# Fitting a nanobody to a hemerythrin-like protein

A leucine on a helical face of the target lies where two of the nanobody's binding loops meet, with a tyrosine and an arginine close by. The target is a hemerythrin-like domain-containing protein from Pseudomonadota. All structures and outcomes here are computed predictions, untested by experiment.

Target sequence: MLRALEDRINRIEAAISAGEALINGPLPTGAELAKRALEAGLMVGAYQLHVQREFFDRYATHPDPEVRDTAEALRRECSALRGQLHGSVRKTAAEAPDPNHFARTARLYNAAFRSHFGKVRALVARVEGQPG

Starting nanobody: QVQLQESGGGLVQAGGSLRLSCAASGSLYIILAMGWYRQAPGKQRELVAAIALDGRIKYANSVKGRFTISRDNAANTVYLQMNSLKPEDTAVYYCNVKILGDDDRRYDYWGQGTQVTVSS

Backbone model:
């Protein structure tokens, strides 16, 4: 279970790095921006489904209340980031976005998800490194 | 270039209810927290309620059990349901939004305020 979650996070971080190379180069047109935004939304949605089953559900019944509270905060953070991303994807699909604003926004979401993944890894390490 | 659209204020009798909303638009990047502050005449602005990115909620002691904060993350909108209103709740209510900017710094934005008046 922990290895499957770690592998999922590693794949997403690799996709984020590949996407950053694209947005650091010549910026794409509106149609390509909409496609990239949709792909990002689908990837984060898939992550949320897996992390719910492999992490949040498991730790929601952990005997240590600090572990339960931290896992719940991470669940809400994941949901909030996904919700904000979903709104950004819908706006990009409906409007002609400013490509520079799009690139800056994408970099911020990438950083926010990397930070989120770091917290998930830290809680896993804490729980698996100590009984209870 | 962040704009906050506040709505829902007005005049209400004691015991009544109002619902405030605040929609953020413009160069939002990532919203770290949203909330409500209020300022009565002759008093300093005080926190009423806030909700952080991770869903943690903070209320002023004077409103606990009567007010409920909630949000819609896709619409970048925060709501304050105010029940069992008292004359002491009379104030200008200000939306506050904290945003992570593209320079990795945190920025505060404030609404223009909406008047809530509770008559006896």
């Amino acid at each position: 279970m922990l290895r499957a979650l770690e592998d999922r996070i590693n794949r997403i971080e690799a996709a984020i790095s590949a996407g950053e190379a694209l947005i650091n180069g010549p910026l794409p047109t509106g149609a390509e921006l909409a496609k990239r935004a949709l792909e990002a939304g689908l990837m984060v949605g898939a992550y949320q489904l897996h992390v719910q089953r492999e992490f949040f559900d498991r730790y929601a019944t952990h005997p240590d209340p600090e572990v339960r509270d931290t896992a719940e905060a991470l669940r809400r953070e994941c949901s909030a980031l996904r919700g904000q991303l979903h709104g950004s994807v819908r706006k990009t699909a409906a409007e002609a976005p400013d490509p520079n604003h799009f690139a800056r926004t994408a970099r911020l979401y990438n950083a926010a998800f990397r930070s989120h993944f770091g917290k998930v890894r830290a809680l896993v390490a804490r729980v698996e490194g100590q009984p209870g | 270039q962040v704009q906050l659209q506040e709505s829902g204020g007005g005049l209400v009798q004691a015991g009544g209810s109002l619902r405030l909303s605040c929609a953020a638009s413009g160069s939002l990047y990532i919203i770290l927290a949203m909330g409500w502050y209020r300022q009565a005449p002759g008093k300093q602005r005080e926190l009423v309620a806030a909700i952080a990115l991770d869903g943690r909620i903070k209320y002023a002691n004077s409103v606990k059990g009567r007010f409920t904060i909630s949000r819609d993350n896709a619409a970048n909108t925060v709501y304050l349901q105010m029940n069992s209103l008292k004359p002491e709740d009379t104030a200008v209510y200000y939306c506050n939004v904290k945003i992570l900017g593209d320079d990795d710094r945190r920025y505060d934005y404030w609404g223009q305020g909406t008047q809530v008046t509770v008559s006896s």

Numbering runs sequentially along each chain and follows no antibody scheme. That leucine is target L108, and binder Y29 and I30 in CDR1 and L100 in CDR3 initially rest against it. Binder D102 forms a salt bridge with target R104, while L53 in CDR2 and framework N73 cover target A80, L81 and G83. Each round makes replacements in the current lead, the best design so far.

## CDR1 and its neighboring loops

Round 1. Could Y29->S, I31->L and D102->V boost the binder's predicted affinity?

Result: No, they likely reduce binding. In the starting design, binder Y29 lies against target H101, T105 and L108 and hydrogen-bonds to R104, while the backbone of binder I31 bonds to target Q84. Serine lacks tyrosine's reach, and valine cannot keep D102's salt bridge. Either loss could matter, but the variant has no reliable pose to inspect. The starting design stays.

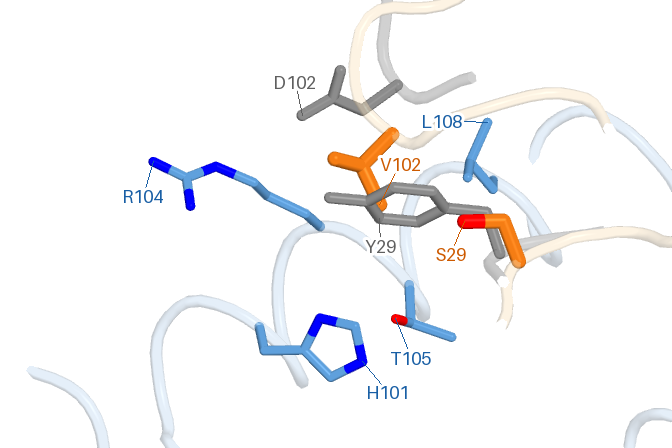
Y29->S and D102->V are shown with old side chains gray, new ones orange, and target H101, R104, T105 and L108 blue. Only one of the repeated predictions is pictured each time, with dashes for its possible hydrogen bonds; only those that persist from model to model count as bonds in the text.

Round 2. Is predicted binding enhanced by the G26->L variant?

Result: Yes, it is enhanced in the model. Leucine, like glycine before it, only grazes target K91, and the differences appear further along CDR1. Binder S27 gains a hydrogen bond to target H101, and binder L28 settles against H101 and R104, while binder Y29 gives up its packing with H101 and L108. The benefit may therefore come from a shift of the loop. This variant becomes the current lead.

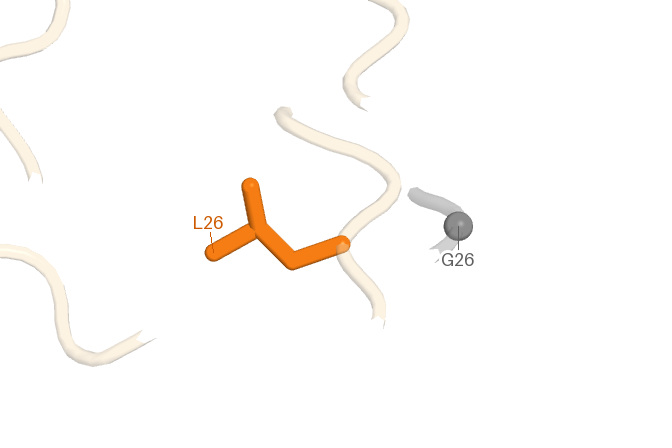
G26->L is shown with no target residue near enough to be drawn.

Round 3. Do L28->G, Y29->N and L53->R affect how the binder is expected to bind?

Result: They seem to: predicted binding weakens sharply. In the current lead, binder L28 contacts target H101, R104 and T105, Y29 brushes target L108 and Y109, and L53 fits against target E77, A80 and L81. The variant cannot be placed with confidence. Arginine may suit the largely nonpolar patch under position 53 poorly, although its effect cannot be separated from the others.

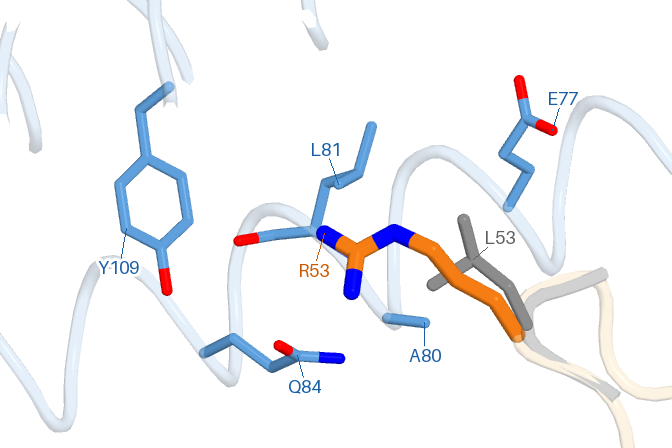
L53->R is laid onto the earlier pose beside target E77, A80, L81, Q84 and Y109.

## CDR2 and CDR1 along the helices

Round 4. Could D54->N raise the modelled affinity?

Result: No, it likely reduces binding. Both aspartate and asparagine rest against target A73, so the contacts do not explain the drop. The replacement removes a negative charge near target R76, which may cost some attraction in this version of the binder. D54 stays in the current lead.

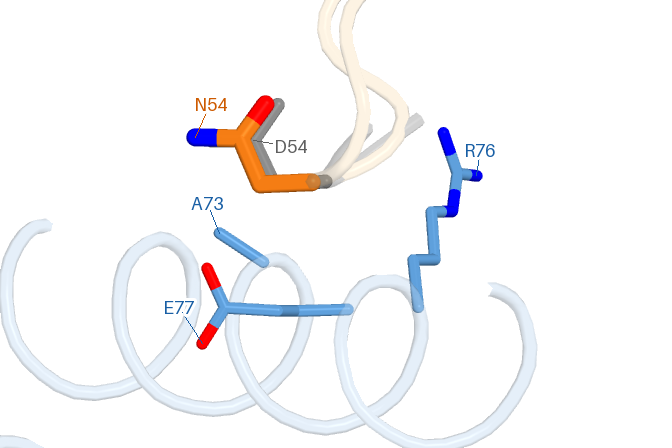
D54->N is shown beside target A73, R76 and E77.

Round 5. Is computed binding enhanced by combining L28->D, L53->Q and G55->I?

Result: No, it is predicted to be greatly diminished, and no dependable pose emerges. Two binder leucines that lie against the target become polar, while G55, which just reaches target R76, gains a branched side chain. Lost nonpolar contact and a more constrained CDR2 turn are both plausible causes.

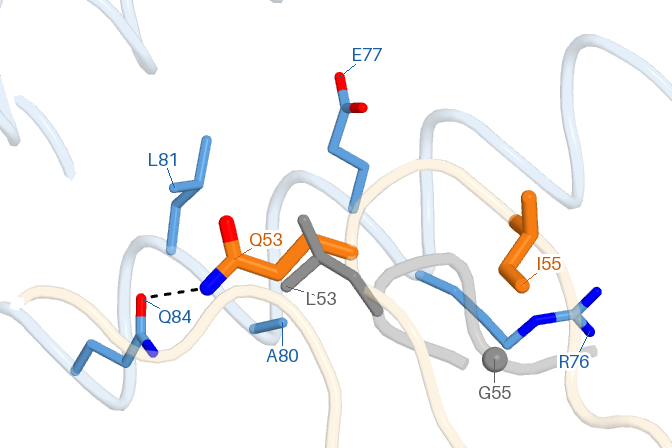
L53->Q and G55->I are shown with target R76, E77, A80, L81 and Q84.

Round 6. Do L26->F, I30->E and D54->E change the predicted binding?

Result: They seem to: modelled binding weakens greatly. Beforehand, binder L26 skims target K91, D54 meets target A73, and I30 nestles among target L81, L108 and Y109. The variant's placement is uncertain. Burying a charge among those hydrophobic side chains would be costly, making glutamate at 30 a reasonable suspect, though it is not tested alone.

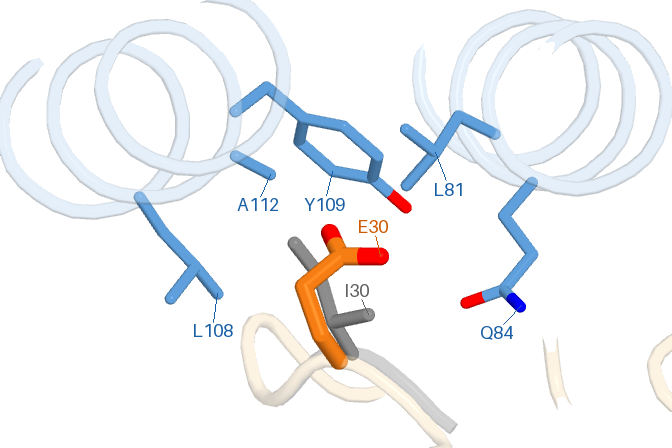
I30->E is laid onto the earlier pose among target L81, Q84, L108, Y109 and A112.

Round 7. Could I31->L and L53->M boost the expected affinity?

Result: No, they likely reduce binding severely. With no trustworthy pose, neither binder I31's backbone bond to target Q84 nor L53's packing can be followed into the variant. Both replacements remain hydrophobic, which suggests that shape matters at one or both positions. Even a backbone bond can depend on its side chain, because branching influences the conformations a loop prefers.

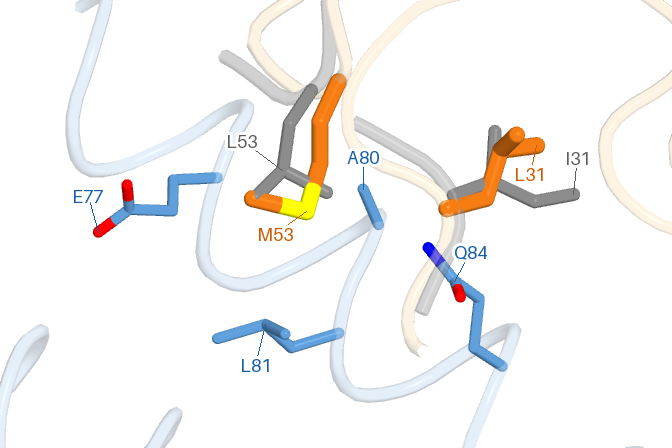
L53->M and I31->L are shown with target E77, A80, L81 and Q84.

Round 8. Is modelled binding enhanced by the variant with L28->F, I30->L and I31->T?

Result: No, the prediction is much weaker binding. These CDR1 positions span the site, from target H101 through L108 and Y109 to Q84. The variant enlarges one side chain, moves the branch of another and makes the third polar, and it finds no convincing pose. A disturbed loop fit is plausible, but no single replacement can be blamed.

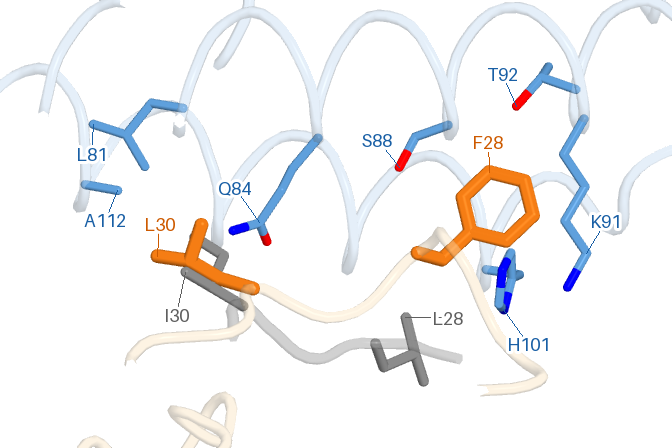
L28->F and I30->L are laid onto the earlier pose near target residues including L81, Q84, K91 and H101.

Round 9. Does D54->K affect how the binder is predicted to bind?

Result: It seems to: computed binding weakens drastically. Aspartate sits against target A73, whereas the lysine variant has no well-defined placement. Target R76 and K119 are nearby, so a long, positive side chain may be repelled or crowded, despite the neighboring E77. That reading fits the milder loss with neutral asparagine. The round 2 design remains the current lead.

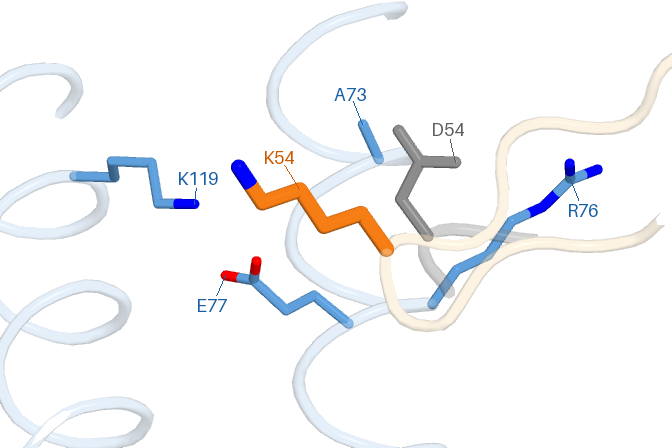
D54->K is shown with target A73, R76, E77 and K119.

Round 10. Could L28->M boost the computed affinity?

Result: No, it likely reduces binding. Methionine keeps leucine's contacts with target H101 and R104 but loses the one with T105. A flexible, unbranched chain may sit less well in this arrangement of the loop, although that does not establish a need for a large side chain here. The replacement is dropped.

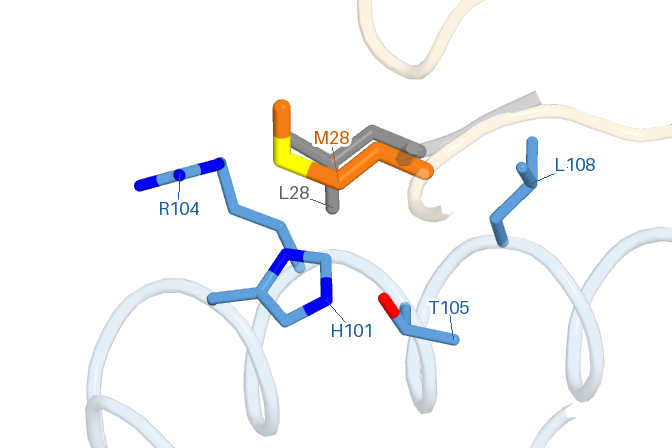
L28->M is shown beside target H101, R104, T105 and L108.

Round 11. Is predicted binding enhanced by L26->G, L28->G and D54->N together?

Result: Yes, modelled binding is enhanced. The restored binder G26 now makes a backbone hydrogen bond to target K91, which leucine only grazed. G28 trades leucine's packing for light contact with target H101, T105 and L108, and N54 stays against target A73.

The glycines may give CDR1 the freedom to bring its backbone closer. Context evidently matters: D54->N is unfavorable alone, and L26->G reverses an earlier gain. The credit belongs to the combination, and all three replacements carry forward.

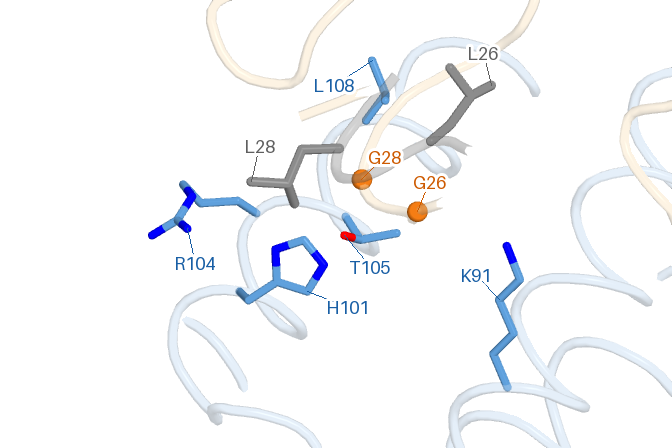
L28->G and L26->G are shown with target K91, H101, R104, T105 and L108.

## CDR3 and the surroundings of target L108

Round 12. Do I31->Y, L53->W and L100->T affect the modelled binding?

Result: They seem to: predicted binding falls steeply, and the variant cannot be positioned reliably. Large rings replace binder I31, beside target Q84, and L53, against target E77, A80 and L81. Threonine also offers target L108 less nonpolar surface than L100 does. Crowding, lost packing or both could be responsible.

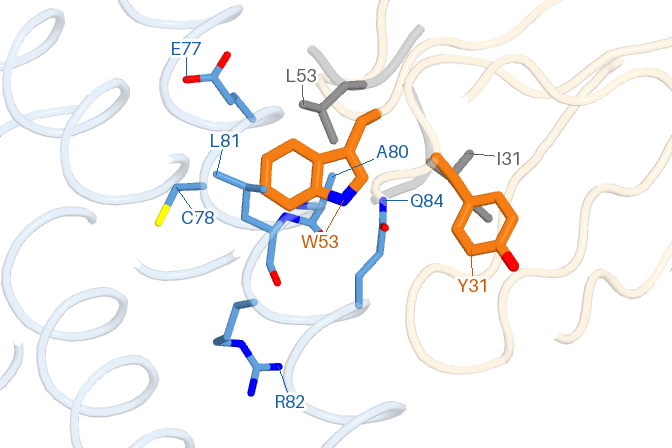
L53->W and I31->Y are laid onto the earlier pose near target residues including E77, A80, L81 and Q84.

Round 13. Could Y29->H and G101->K increase the predicted affinity?

Result: No, they likely reduce binding. Histidine keeps tyrosine's faint contact with target L108 and Y109 but no longer reaches Q84. Lysine, like glycine, merely brushes target L108. These small differences explain little, though more polar side chains may be unwelcome beside that leucine. The round 11 design stays.

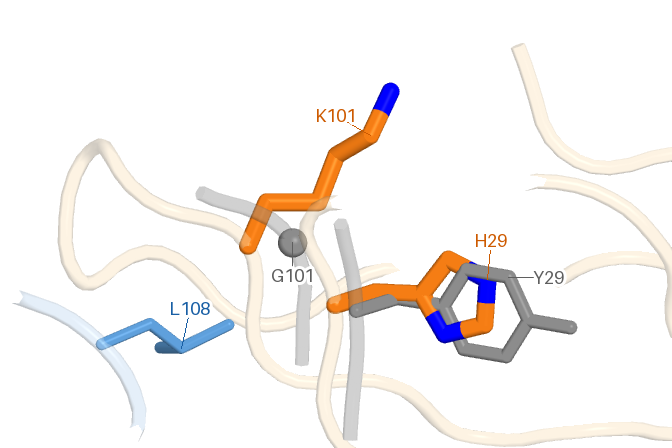
Y29->H and G101->K are shown near target L108.

Round 14. Is expected binding enhanced by the variant with Y29->F and D104->R?

Result: Yes, it is predicted to be enhanced. Phenylalanine sheds the hydroxyl but keeps the same light contacts with target Q84, L108 and Y109. Binder D104 has no steady contact, while the new binder R104, distinct from target R104, just reaches target R107, L108 and A111. A less polar ring or arginine's longer reach could help, but the contacts do not decide between them. Both replacements enter the current lead.

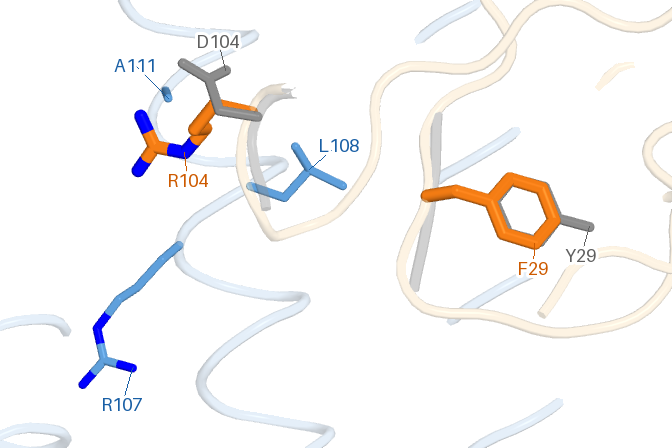
Y29->F and D104->R are shown with target R107, L108 and A111.

Round 15. Does R104->I in the binder affect its predicted binding?

Result: It seems to: binding weakens in the model. Isoleucine presses against target L108, where arginine only skims R107, L108 and A111, so closer packing does not account for the outcome. This peripheral position may suit a long side chain whose tip can stay in water. Arginine is retained.

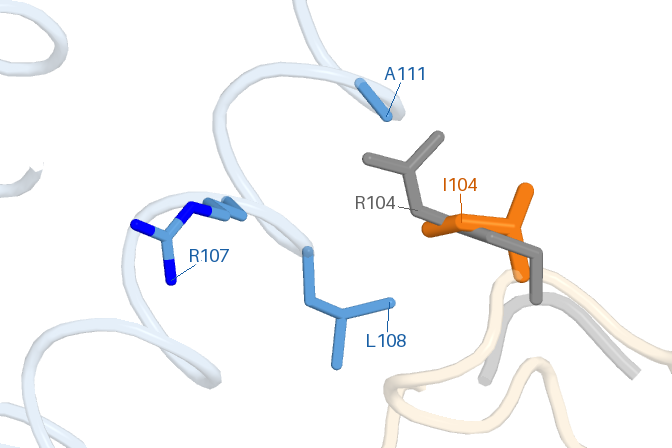
Binder R104->I is shown beside target R107, L108 and A111.

## The whole interface

The best design overall comes from round 14. It differs from the start by L28->G, Y29->F, D54->N and D104->R, and it is predicted to bind far better, with a confidently modelled interface.

Final nanobody: QVQLQESGGGLVQAGGSLRLSCAASGSGFIILAMGWYRQAPGKQRELVAAIALNGRIKYANSVKGRFTISRDNAANTVYLQMNSLKPEDTAVYYCNVKILGDDRRRYDYWGQGTQVTVSS

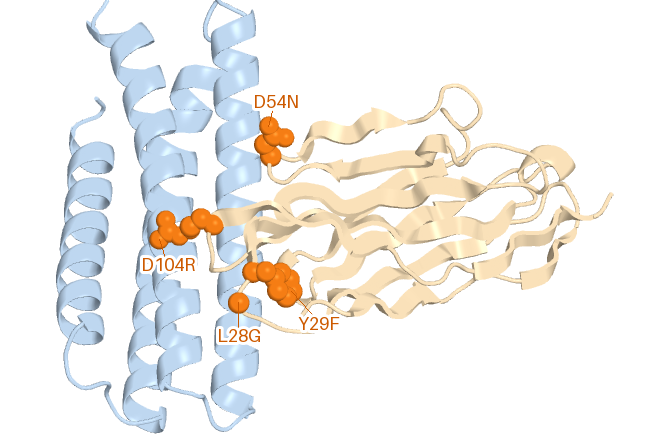
The final complex shows the target in pale blue, the binder in pale orange, and side chains that differ from the start as orange spheres.

The predictions favor a center of branched, nonpolar binder side chains: I30 against target L81, L108 and Y109, L53 against target E77, A80 and L81, and L100 against target L108. Polar links surround it, from the backbones of binder G26 and I31 to target K91 and Q84, from binder S27 to target H101, and from acidic binder D102 to target R104. Binder N54 and N73 add compact contacts with target A73, A80 and G83.

They also favor two sets of binder residues, each supported only as a combination: glycines at 26 and 28 with asparagine at 54, and phenylalanine at 29 with arginine at 104.

The predictions argue against lysine at binder position 54 and, less strongly, methionine at 28 and isoleucine at 104. Every variant that alters I30, I31 or L53 also fares worse, even with conservative replacements. None of those three is changed alone, but the cautious choice is to preserve their shapes and keep charges and large rings out of those positions.